# Shaping a nanobody against a Fis family regulator

The target is a Fis family transcriptional regulator from Chloroflexineae, or possibly one domain of it. The site is mostly helical, with adjoining loops, and mixes acidic and hydrophobic side chains.

Target sequence: MPVTLAEVQQLAEQLTPAEQAQLIAHLARRLAETTLIEFPPIPGYSTEDVRSLAREALAVKLYAQGSVSAGWAAQTLGISRRAFLDLLGAYRVPEFDDQIDVAAEARHE

Starting nanobody: QVQLVESGGGLVQVGGSLRLSCVVSGSVHSMSLMGWYRQAPGKRREMVADILLGGNANYAGSVKGRFTISRDNAKKTSYLQMNNVKPEDTGVYYCRLLFGEIYWGQGTQVTVSS

In silico complex, binder last:
Amino acid sequence: MPVTLAEVQQLAEQLTPAEQAQLIAHLARRLAETTLIEFPPIPGYSTEDVRSLAREALAVKLYAQGSVSAGWAAQTLGISRRAFLDLLGAYRVPEFDDQIDVAAEARHE
Amino acid sequence: QVQLVESGGGLVQVGGSLRLSCVVSGSVHSMSLMGWYRQAPGKRREMVADILLGGNANYAGSVKGRFTISRDNAKKTSYLQMNNVKPEDTGVYYCRLLFGEIYWGQGTQVTVSS
């Protein structure tokens, strides 16, 4: 199921030079649209765990500071809106009505 | 396909201790929130504890100071250490996992006897 780098390299060598240039440009554009973060290995966490933790924490942080909606955060994480609200509870972040009820601290969670 | 299997339930005397385990199996490559819920006869299922991937834990007020949740990500396992148990802790304990979707185990019975 996962594709290896060696397999991709072998297939790319079968392309014409023009096709190789197009592939390079495509990949460069995708990388320019992606934020990449490097971290050293963290004891007790796999690489995939670190990625998931970073994505969750960033989405929660951005929501908590009012920078994104709950819908955007959930979609970005690939989870349901209800699941994201569960994450907010676990991170101890109060829920907001999206952009309409900014003075709602007196209401329940 | 994701499956959650609870173990460690049973009979425990008031004031005693019991440790519940939940093992996650299947195609799970990254787990998020793991938790324990319980349901007493005639009552609604309630949250007992949950724990984030990073290790921060939350507890229901009724169990805080007595129960401890932990997780071992390498073993895909969460634990609920139940100390100083009370009759009110009797019920079916369910493991819960957030992994894209929300998954539940089938539950394990805990019975606190006097």
């Amino acid at each position: 199921m996962p594709v290896t780098l060696a397999e991709v390299q072998q297939l790319a060598e079968q392309l014409t030079p023009a096709e190789q240039a197009q592939l390079i440009a495509h990949l460069a554009r995708r990388l320019a649209e992606t934020t990449l973060i490097e971290f050293p290995p963290i004891p007790g966490y796999s690489t995939e765990d670190v990625r998931s933790l970073a994505r969750e924490a960033l989405a929660v942080k951005l929501y908590a500071q009012g920078s994104v909606s709950a819908g955007w955060a959930a979609q970005t994480l690939g989870i349901s809106r209800r699941a994201f609200l569960d994450l907010l509870g676990a991170y101890r972040v109060p829920e907001f009505d999206d952009q309409i009820d900014v003075a709602a601290e007196a209401r329940h969670e | 396909q994701v499956q959650l299997v609870e173990s460690g339930g049973g009979l425990v005397q008031v004031g005693g201790s019991l440790r519940l385990s939940c093992v996650v199996s299947g195609s799970v490559h990254s787990m998020s929130l793991m938790g324990w819920y319980r349901q007493a006869p005639g009552k609604r299922r309630e949250m007992v504890a949950d724990i984030l991937l990073g290790g921060n834990a939350n507890y229901a007020g009724s169990v805080k100071g007595r129960f401890t949740i932990s997780r071992d990500n390498a073993k895909k396992t969460s634990y609920l250490q139940m100390n100083n148990v009370k009759p009110e802790d009797t019920g079916v304990y369910y493991c819960r996992l957030l992994f894209g979707e929300i998954y539940w185990g089938q539950g394990t019975q805990v019975t606190v006897s006097s």

Numbering runs sequentially along each chain, without an antibody scheme. All structures and binding changes here are computed, and none is measured in the lab.

The nanobody uses all three binding loops. At the start, CDR1 meets target Glu48, Ser52, Glu56 and Ala90, CDR2 spans from target Tyr45 to Tyr91 and Arg92, and CDR3 reaches target Ala83 and Asp86. Each design is built on the best design so far and compared with it, and only improvements carry forward. Mutations always refer to the binder.

## CDR1 and its neighbours on the target helices

The first design combines Ser32→Tyr in CDR1 with Arg96→Lys in CDR3. The serine hydrogen-bonds to target Glu56, and the arginine forms a salt bridge with target Asp86. With both mutations, the binder is predicted to hold the target more firmly, and this becomes the best design so far.

Tyr32 lies against target Ser52, Glu56, Leu77, Ile79 and Leu87 and hydrogen-bonds to the Leu77 backbone, while Lys96 keeps the salt bridge. Binder Gly100 and Glu101 gain hydrogen bonds to target Ser80, although binder His29 and Leu53 lose some packing. The ring plausibly fills space that serine leaves empty, but neither mutation is tested alone.

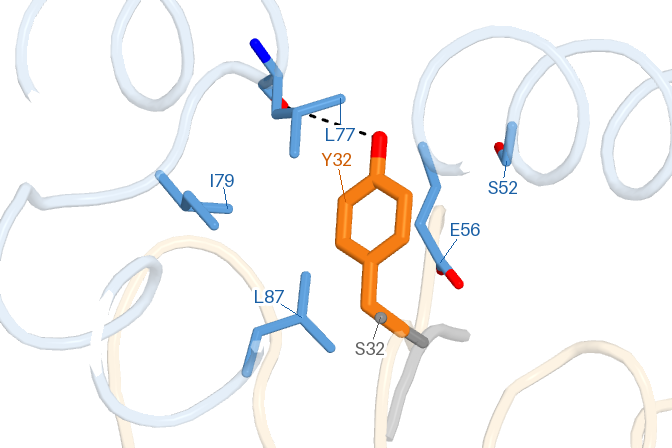
Ser32→Tyr, with the old side chain gray, the new one orange, and target Ser52, Glu56, Leu77, Ile79 and Leu87 blue. Only one of the repeated predictions is pictured each time, with dashes for its possible hydrogen bonds; some don't hold up in repeat predictions, and the text doesn't count them.

Next come Tyr32→Leu, Leu53→Ile and Leu98→Tyr, one in each loop. Beside the tyrosine's patch, binder Leu53 touches target Ser52 and Leu53, and binder Leu98 touches target Ile79, Ala83 and Leu87. Once these are introduced, the modelled interaction weakens sharply. No reliable binding pose emerges, so contacts cannot identify the cause.

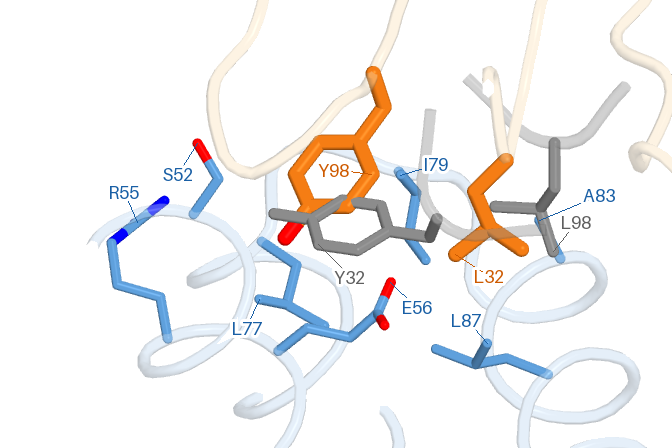
Tyr32→Leu and Leu98→Tyr near target Glu56, Ile79, Ala83 and Leu87.

A related design pairs Tyr32→Ile with Leu98→Tyr, replacing two residues that both rest on target Ile79 and Leu87. The pair is predicted to be highly detrimental to binding, and the binder's placement is uncertain. Removing one ring and adding another nearby may spoil the fit to this shared surface.

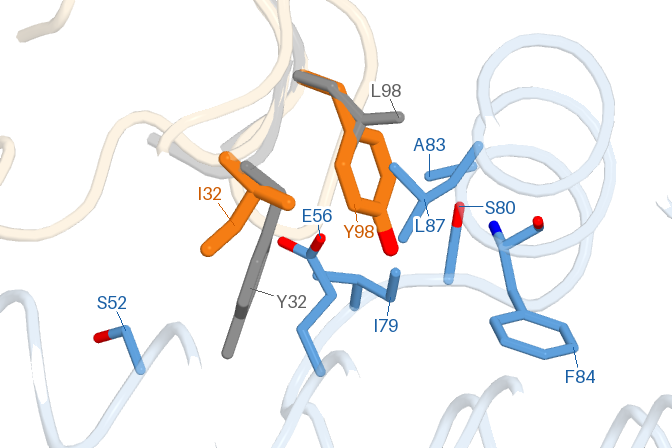
Tyr32→Ile and Leu98→Tyr, overlaid on the earlier pose, near target Glu56, Ile79 and Leu87.

Leu33→Ile and Leu53→Glu alter a CDR1 contact with target Ala90 and a CDR2 contact with target Ser52 and Leu53. The computed association seems to deteriorate greatly, leaving no dependable pose. Glutamate may be unwelcome near acidic target Asp49 and Glu56, though the isoleucine could also contribute.

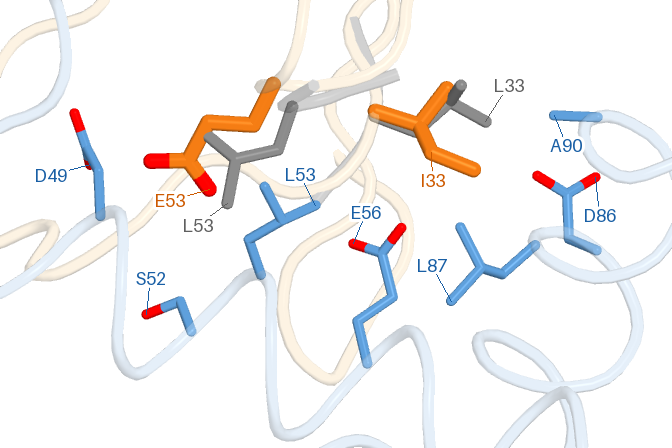
Leu33→Ile and Leu53→Glu, overlaid on the earlier pose, near target Asp49, Leu53, Glu56 and Ala90.

## The target surface from Ser80 to Tyr91

Glu101→Asp shortens the CDR3 side chain that hydrogen-bonds to target Ser80. The predicted consequence for complex formation is essentially no difference, so glutamate stays. Aspartate makes the same bond, suggesting that either length can reach.

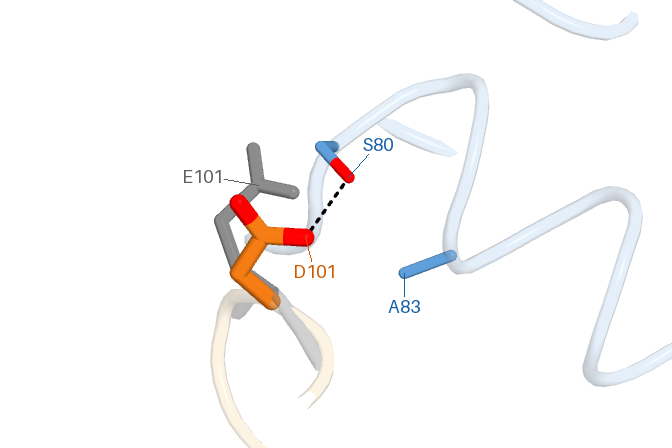
Glu101→Asp beside target Ser80 and Ala83.

Leu33→Ile now accompanies Gly100→Pro in CDR3. The leucine touches target Ala90, and the glycine shares a backbone-to-backbone hydrogen bond with target Ser80. With these mutations, the binder is expected to hold the target far less firmly. No trustworthy pose remains, and either isoleucine's branching or proline's rigidity could be responsible.

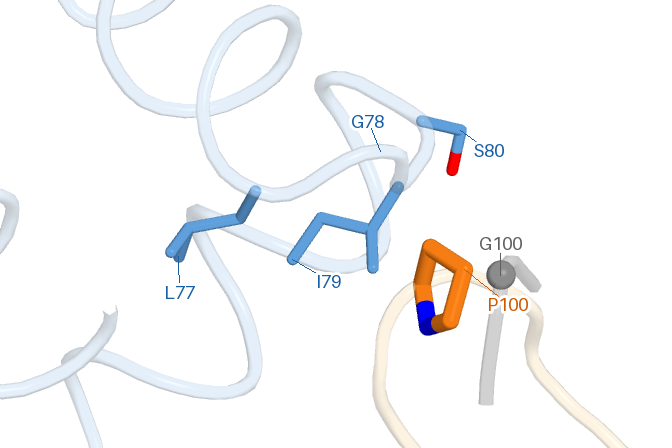
Gly100→Pro, overlaid on the earlier pose, beside target Leu77 through Ser80.

Leu52→Val trims a CDR2 side chain that sits against target Ala90 and Tyr91. Once it is introduced, the predicted interaction weakens. Valine still touches Tyr91 but loses Ala90, so leucine's extra reach probably matters. Being hydrophobic helps only as far as the side chain meets the surface.

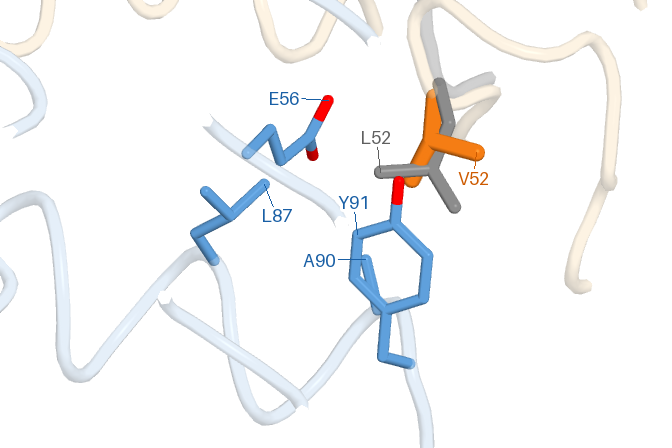
Leu52→Val near target Ala90 and Tyr91.

Lys96→Asp reverses the charge on the partner of target Asp86. This mutation is predicted to be severely detrimental to binding. There is no reliable pose to inspect, but the likely reason is that a salt bridge, which arginine and lysine both supply, gives way to repulsion between two acids.

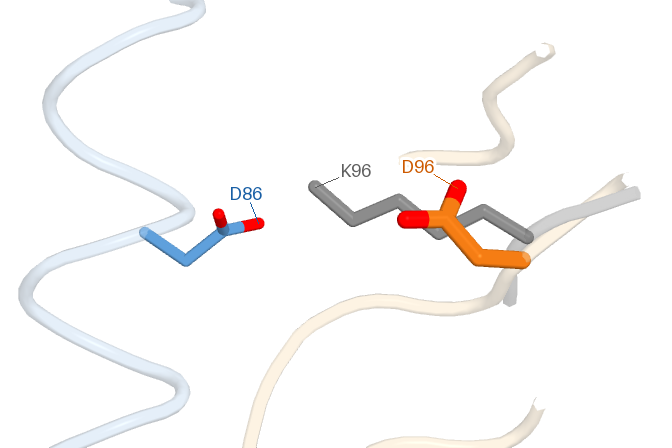
Lys96→Asp, overlaid on the earlier pose, opposite target Asp86.

## CDR2 together with binder position 32

Tyr32→Leu, Leu52→Lys and Asn58→His arrive together. They replace the ring lying on target Ile79 and Leu87, the leucine on target Ala90 and Tyr91, and an asparagine bonded to the Ala90 backbone. The modelled association seems to deteriorate badly, with no clear placement. Putting a charge on a hydrophobic contact may be costly, but the three effects cannot be separated.

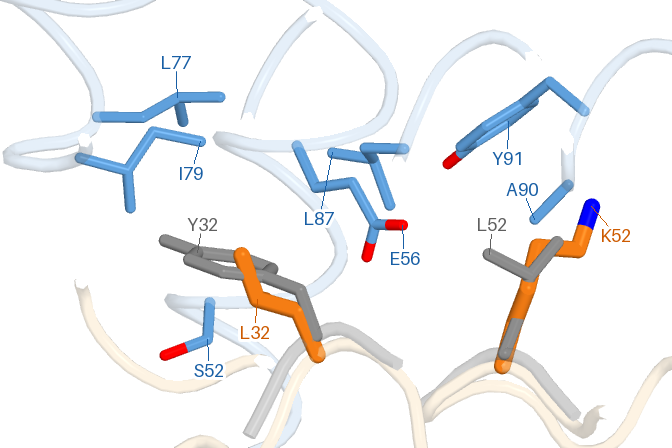
Tyr32→Leu and Leu52→Lys near target Glu56, Leu87, Ala90 and Tyr91.

Tyr32→Gln and Gly54→Ser replace the tyrosine bonded to target Leu77 and a glycine whose backbone bonds to target Tyr45. For complex formation, the prediction is a large loss, and the pose is unresolved. Glutamine may cover less surface, or serine may disfavor a loop shape that glycine allows.

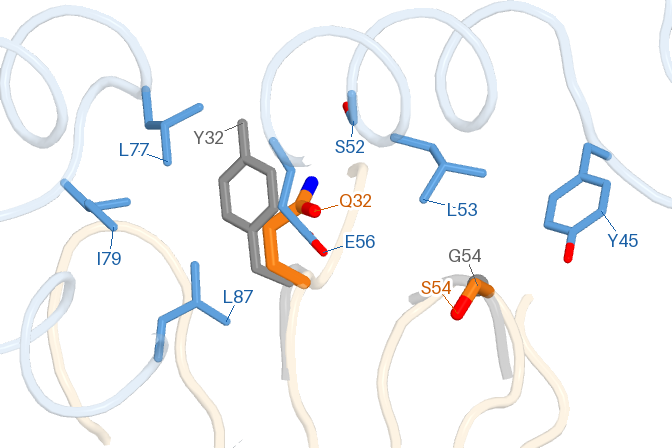
Tyr32→Gln and Gly54→Ser, overlaid on the earlier pose, near target Tyr45, Glu56 and Leu77.

## The CDR3 backbone at target Ser80

Gly100→Pro now appears alone, at the backbone hydrogen bond to target Ser80. With it, the binder is predicted to grip the target much less firmly, and no convincing pose forms. Proline is thus harmful even without Leu33→Ile. It lacks a backbone NH and restricts the chain's angles, either of which could break the bond.

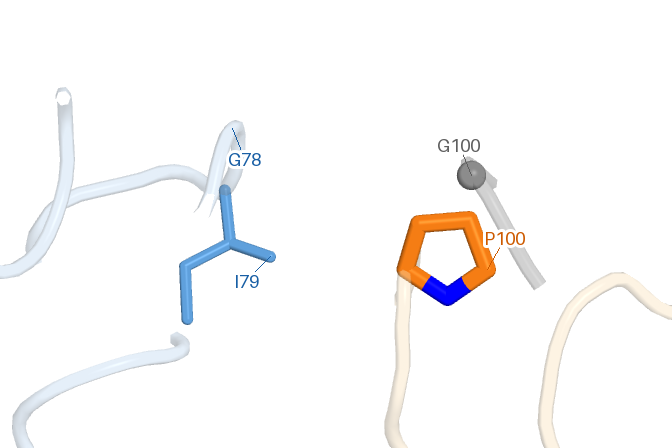
Gly100→Pro beside target Gly78 and Ile79.

Gly100→Arg puts a long, positive side chain at that same backbone contact. Once it is introduced, the computed interaction strengthens, making this the best design so far. The bond to target Ser80 survives, and binder Leu98 gains contact with target Asp86. Arginine shows no salt bridge of its own, so the contacts explain the gain only partly. A shift in loop shape or general attraction to the acidic site might contribute.

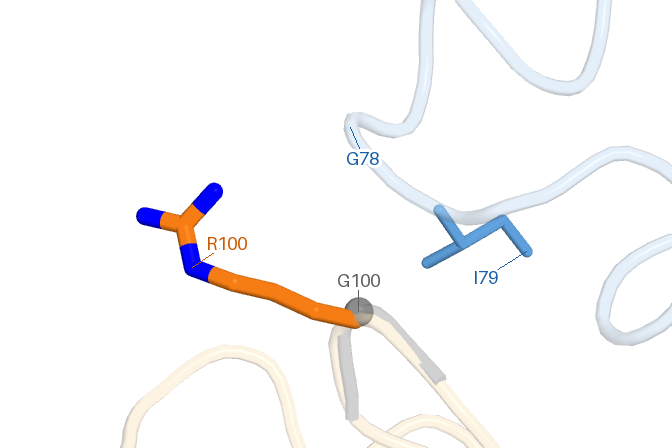
Gly100→Arg beside target Gly78 and Ile79.

## Around target Ala90

Leu33→Ile, Leu53→Ala and Lys96→Pro change, respectively, the contact with target Ala90, the packing against target Ser52 and Leu53, and the salt bridge to target Asp86. Together they are predicted to be strongly detrimental, and no pose can be trusted. Losing the bridge is a plausible cause, though reduced packing may matter too.

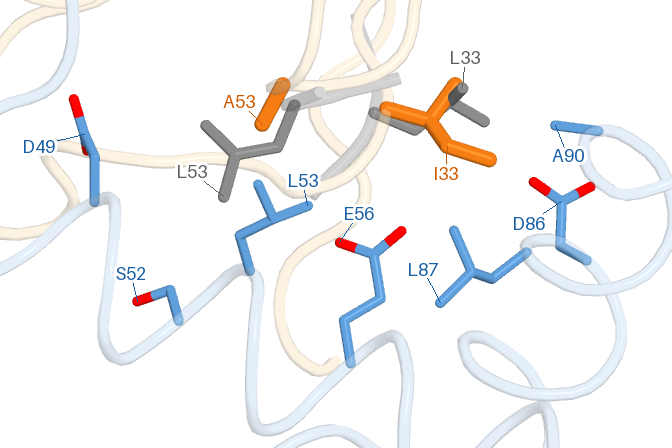
Leu53→Ala and Leu33→Ile, overlaid on the earlier pose, near target Ser52, Leu53 and Ala90.

Another design combines Leu33→Ala, Leu52→Phe and Gly55→Arg. Both leucines touch target Ala90, while the CDR2 glycine has no consistent partner. The predicted association deteriorates steeply, leaving the geometry uncertain. Shrinking one leucine and enlarging the other may disturb their joint fit, and losing glycine may reshape the loop.

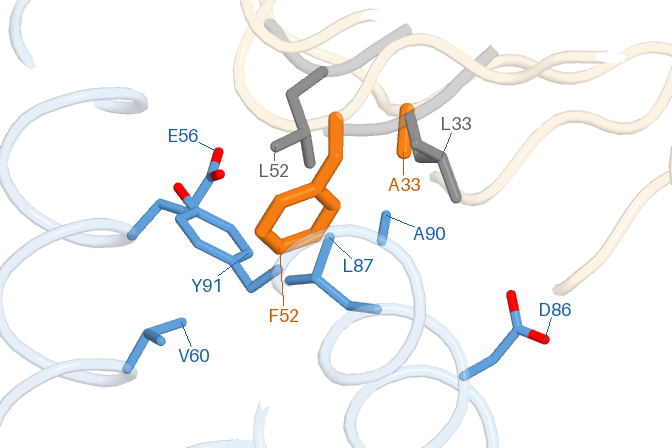
Leu52→Phe and Leu33→Ala, overlaid on the earlier pose, near target Leu87, Ala90 and Tyr91.

## Between target Glu56 and Asp86

Tyr32→Lys alone replaces the ring that spans target Ser52, Glu56, Leu77, Ile79 and Leu87. The computed effect on complex formation is about nil, so tyrosine stays. Lysine keeps the packing against Glu56, Ile79 and Leu87, hydrogen-bonds to Ser52 and forms a salt bridge with Glu56. These polar gains seem to offset losing Leu77, along with binder Ser30's bond to target Ser52 and binder Leu98's contact with target Ile79.

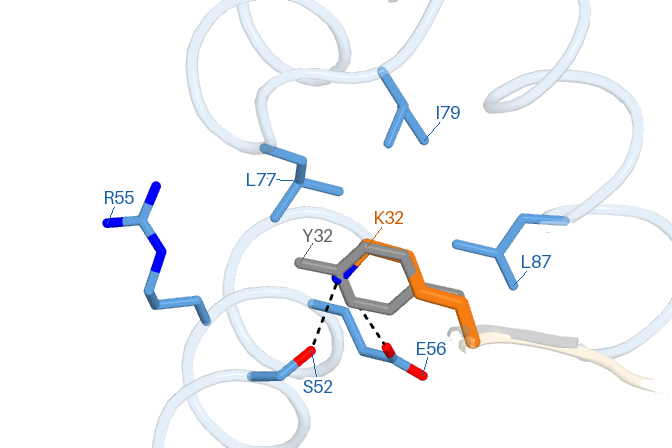
Tyr32→Lys among target Ser52, Glu56, Leu77, Ile79 and Leu87.

Tyr32→Arg, Leu98→Tyr and Glu101→Ile replace both residues lying on target Ile79 and Leu87, plus a hydrogen-bonding partner of target Ser80. With all three, the binder is expected to hold the target far more loosely, and its placement is unreliable. Every design containing Tyr98 has fared poorly, which hints at crowding, but that mutation is never isolated.

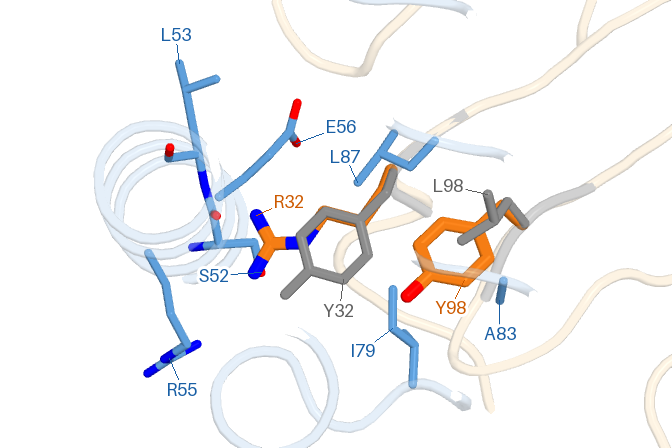
Tyr32→Arg and Leu98→Tyr, overlaid on the earlier pose, near target Glu56, Ile79, Ala83 and Leu87.

Ile102→Asn changes a CDR3 residue nestled against target Ala83 and Asp86. Once it is introduced, the modelled interaction weakens drastically, with no dependable pose. Asparagine is roughly similar in size but polar, so hydrophobic packing is probably what this position supplies.

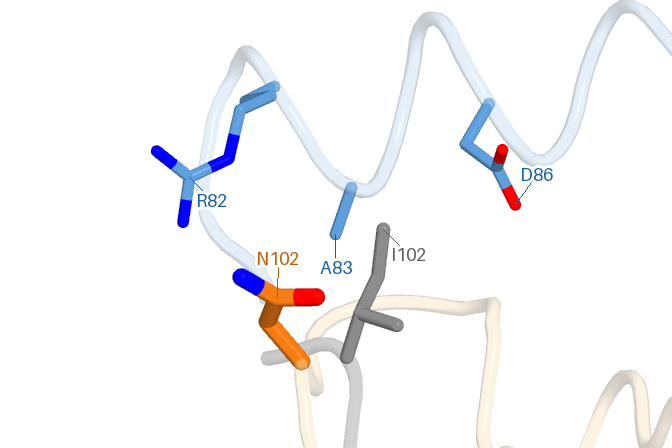
Ile102→Asn, overlaid on the earlier pose, beside target Arg82, Ala83 and Asp86.

Tyr32→Lys returns with Asn56→Asp and Leu98→Ile. The tyrosine covers the patch around target Glu56, the CDR2 asparagine has no lasting contact, and the leucine touches target Ile79, Ala83, Asp86 and Leu87. The combination is predicted to be beneficial for binding and becomes the best design so far.

Lys32 again bridges to target Glu56, Ile98 touches only target Asp86 and Leu87, and binder Asp56 finds no steady partner. Binder Ile102 gains target Arg82, while binder Ser30 moves a hydrogen bond from target Ser52 to Asp49. Because lysine alone is neutral, the gain presumably needs at least one companion mutation, but the contacts do not reveal which.

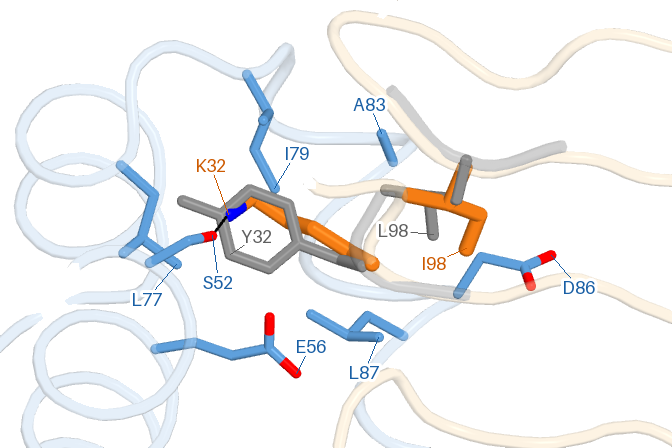
Tyr32→Lys and Leu98→Ile near target Glu56, Ile79, Asp86 and Leu87.

Leu33→Asn and Asp50→Ser alter two neighbours of target Ala90: the leucine rests against it, and the CDR2 aspartate only grazes it. The computed association seems to deteriorate severely, and no reliable pose remains. Lost hydrophobic contact could explain this, as could a role for the aspartate in supporting the binder's loops.

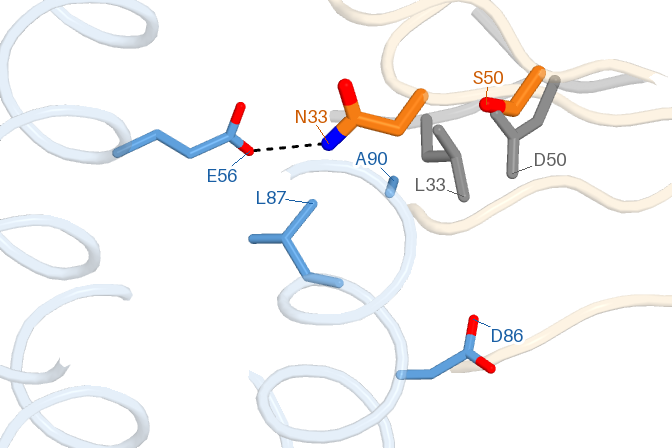
Leu33→Asn and Asp50→Ser near target Glu56, Asp86, Leu87 and Ala90.

## The interface as a whole

The best design overall carries Ser32→Lys, Asn56→Asp, Arg96→Lys, Leu98→Ile and Gly100→Arg. It is predicted to bind far better than the starting nanobody, with moderate confidence in the modelled interface.

Final sequence: QVQLVESGGGLVQVGGSLRLSCVVSGSVHSMKLMGWYRQAPGKRREMVADILLGGDANYAGSVKGRFTISRDNAKKTSYLQMNNVKPEDTGVYYCKLIFREIYWGQGTQVTVSS

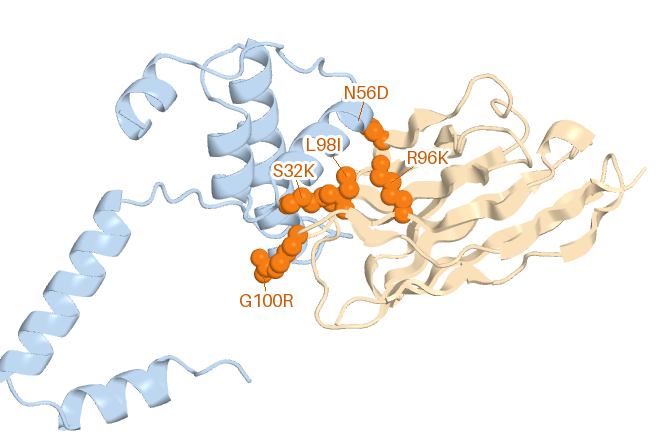
The final complex, with the target pale blue, the binder pale orange, and side chains that differ from the start as orange spheres.

The predictions favor a binder that meets this target's acids with positive charge and covers the hydrophobic surface between them. Binder position 96 calls for a basic partner to target Asp86. Position 32 suits tyrosine or lysine, each reaching target Ile79 and Leu87 while making a polar bond. Leucine, isoleucine, glutamine and arginine appear there only in poorly performing combinations, so their individual effects are unknown.

For packing, the predictions favor binder Leu52 against target Ala90 and Tyr91, binder Ile102 against target Ala83 and Asp86, and leucine or isoleucine at position 98. Keeping binder Leu33 and Leu53 is prudent, though that evidence comes from combined mutations. At target Ser80, they favor an intact backbone bond from binder position 100, where arginine does best, and accept either acid at 101. The clearest things to avoid are an acid at 96, proline at 100, a polar residue such as asparagine at 102, and shortening Leu52 to valine.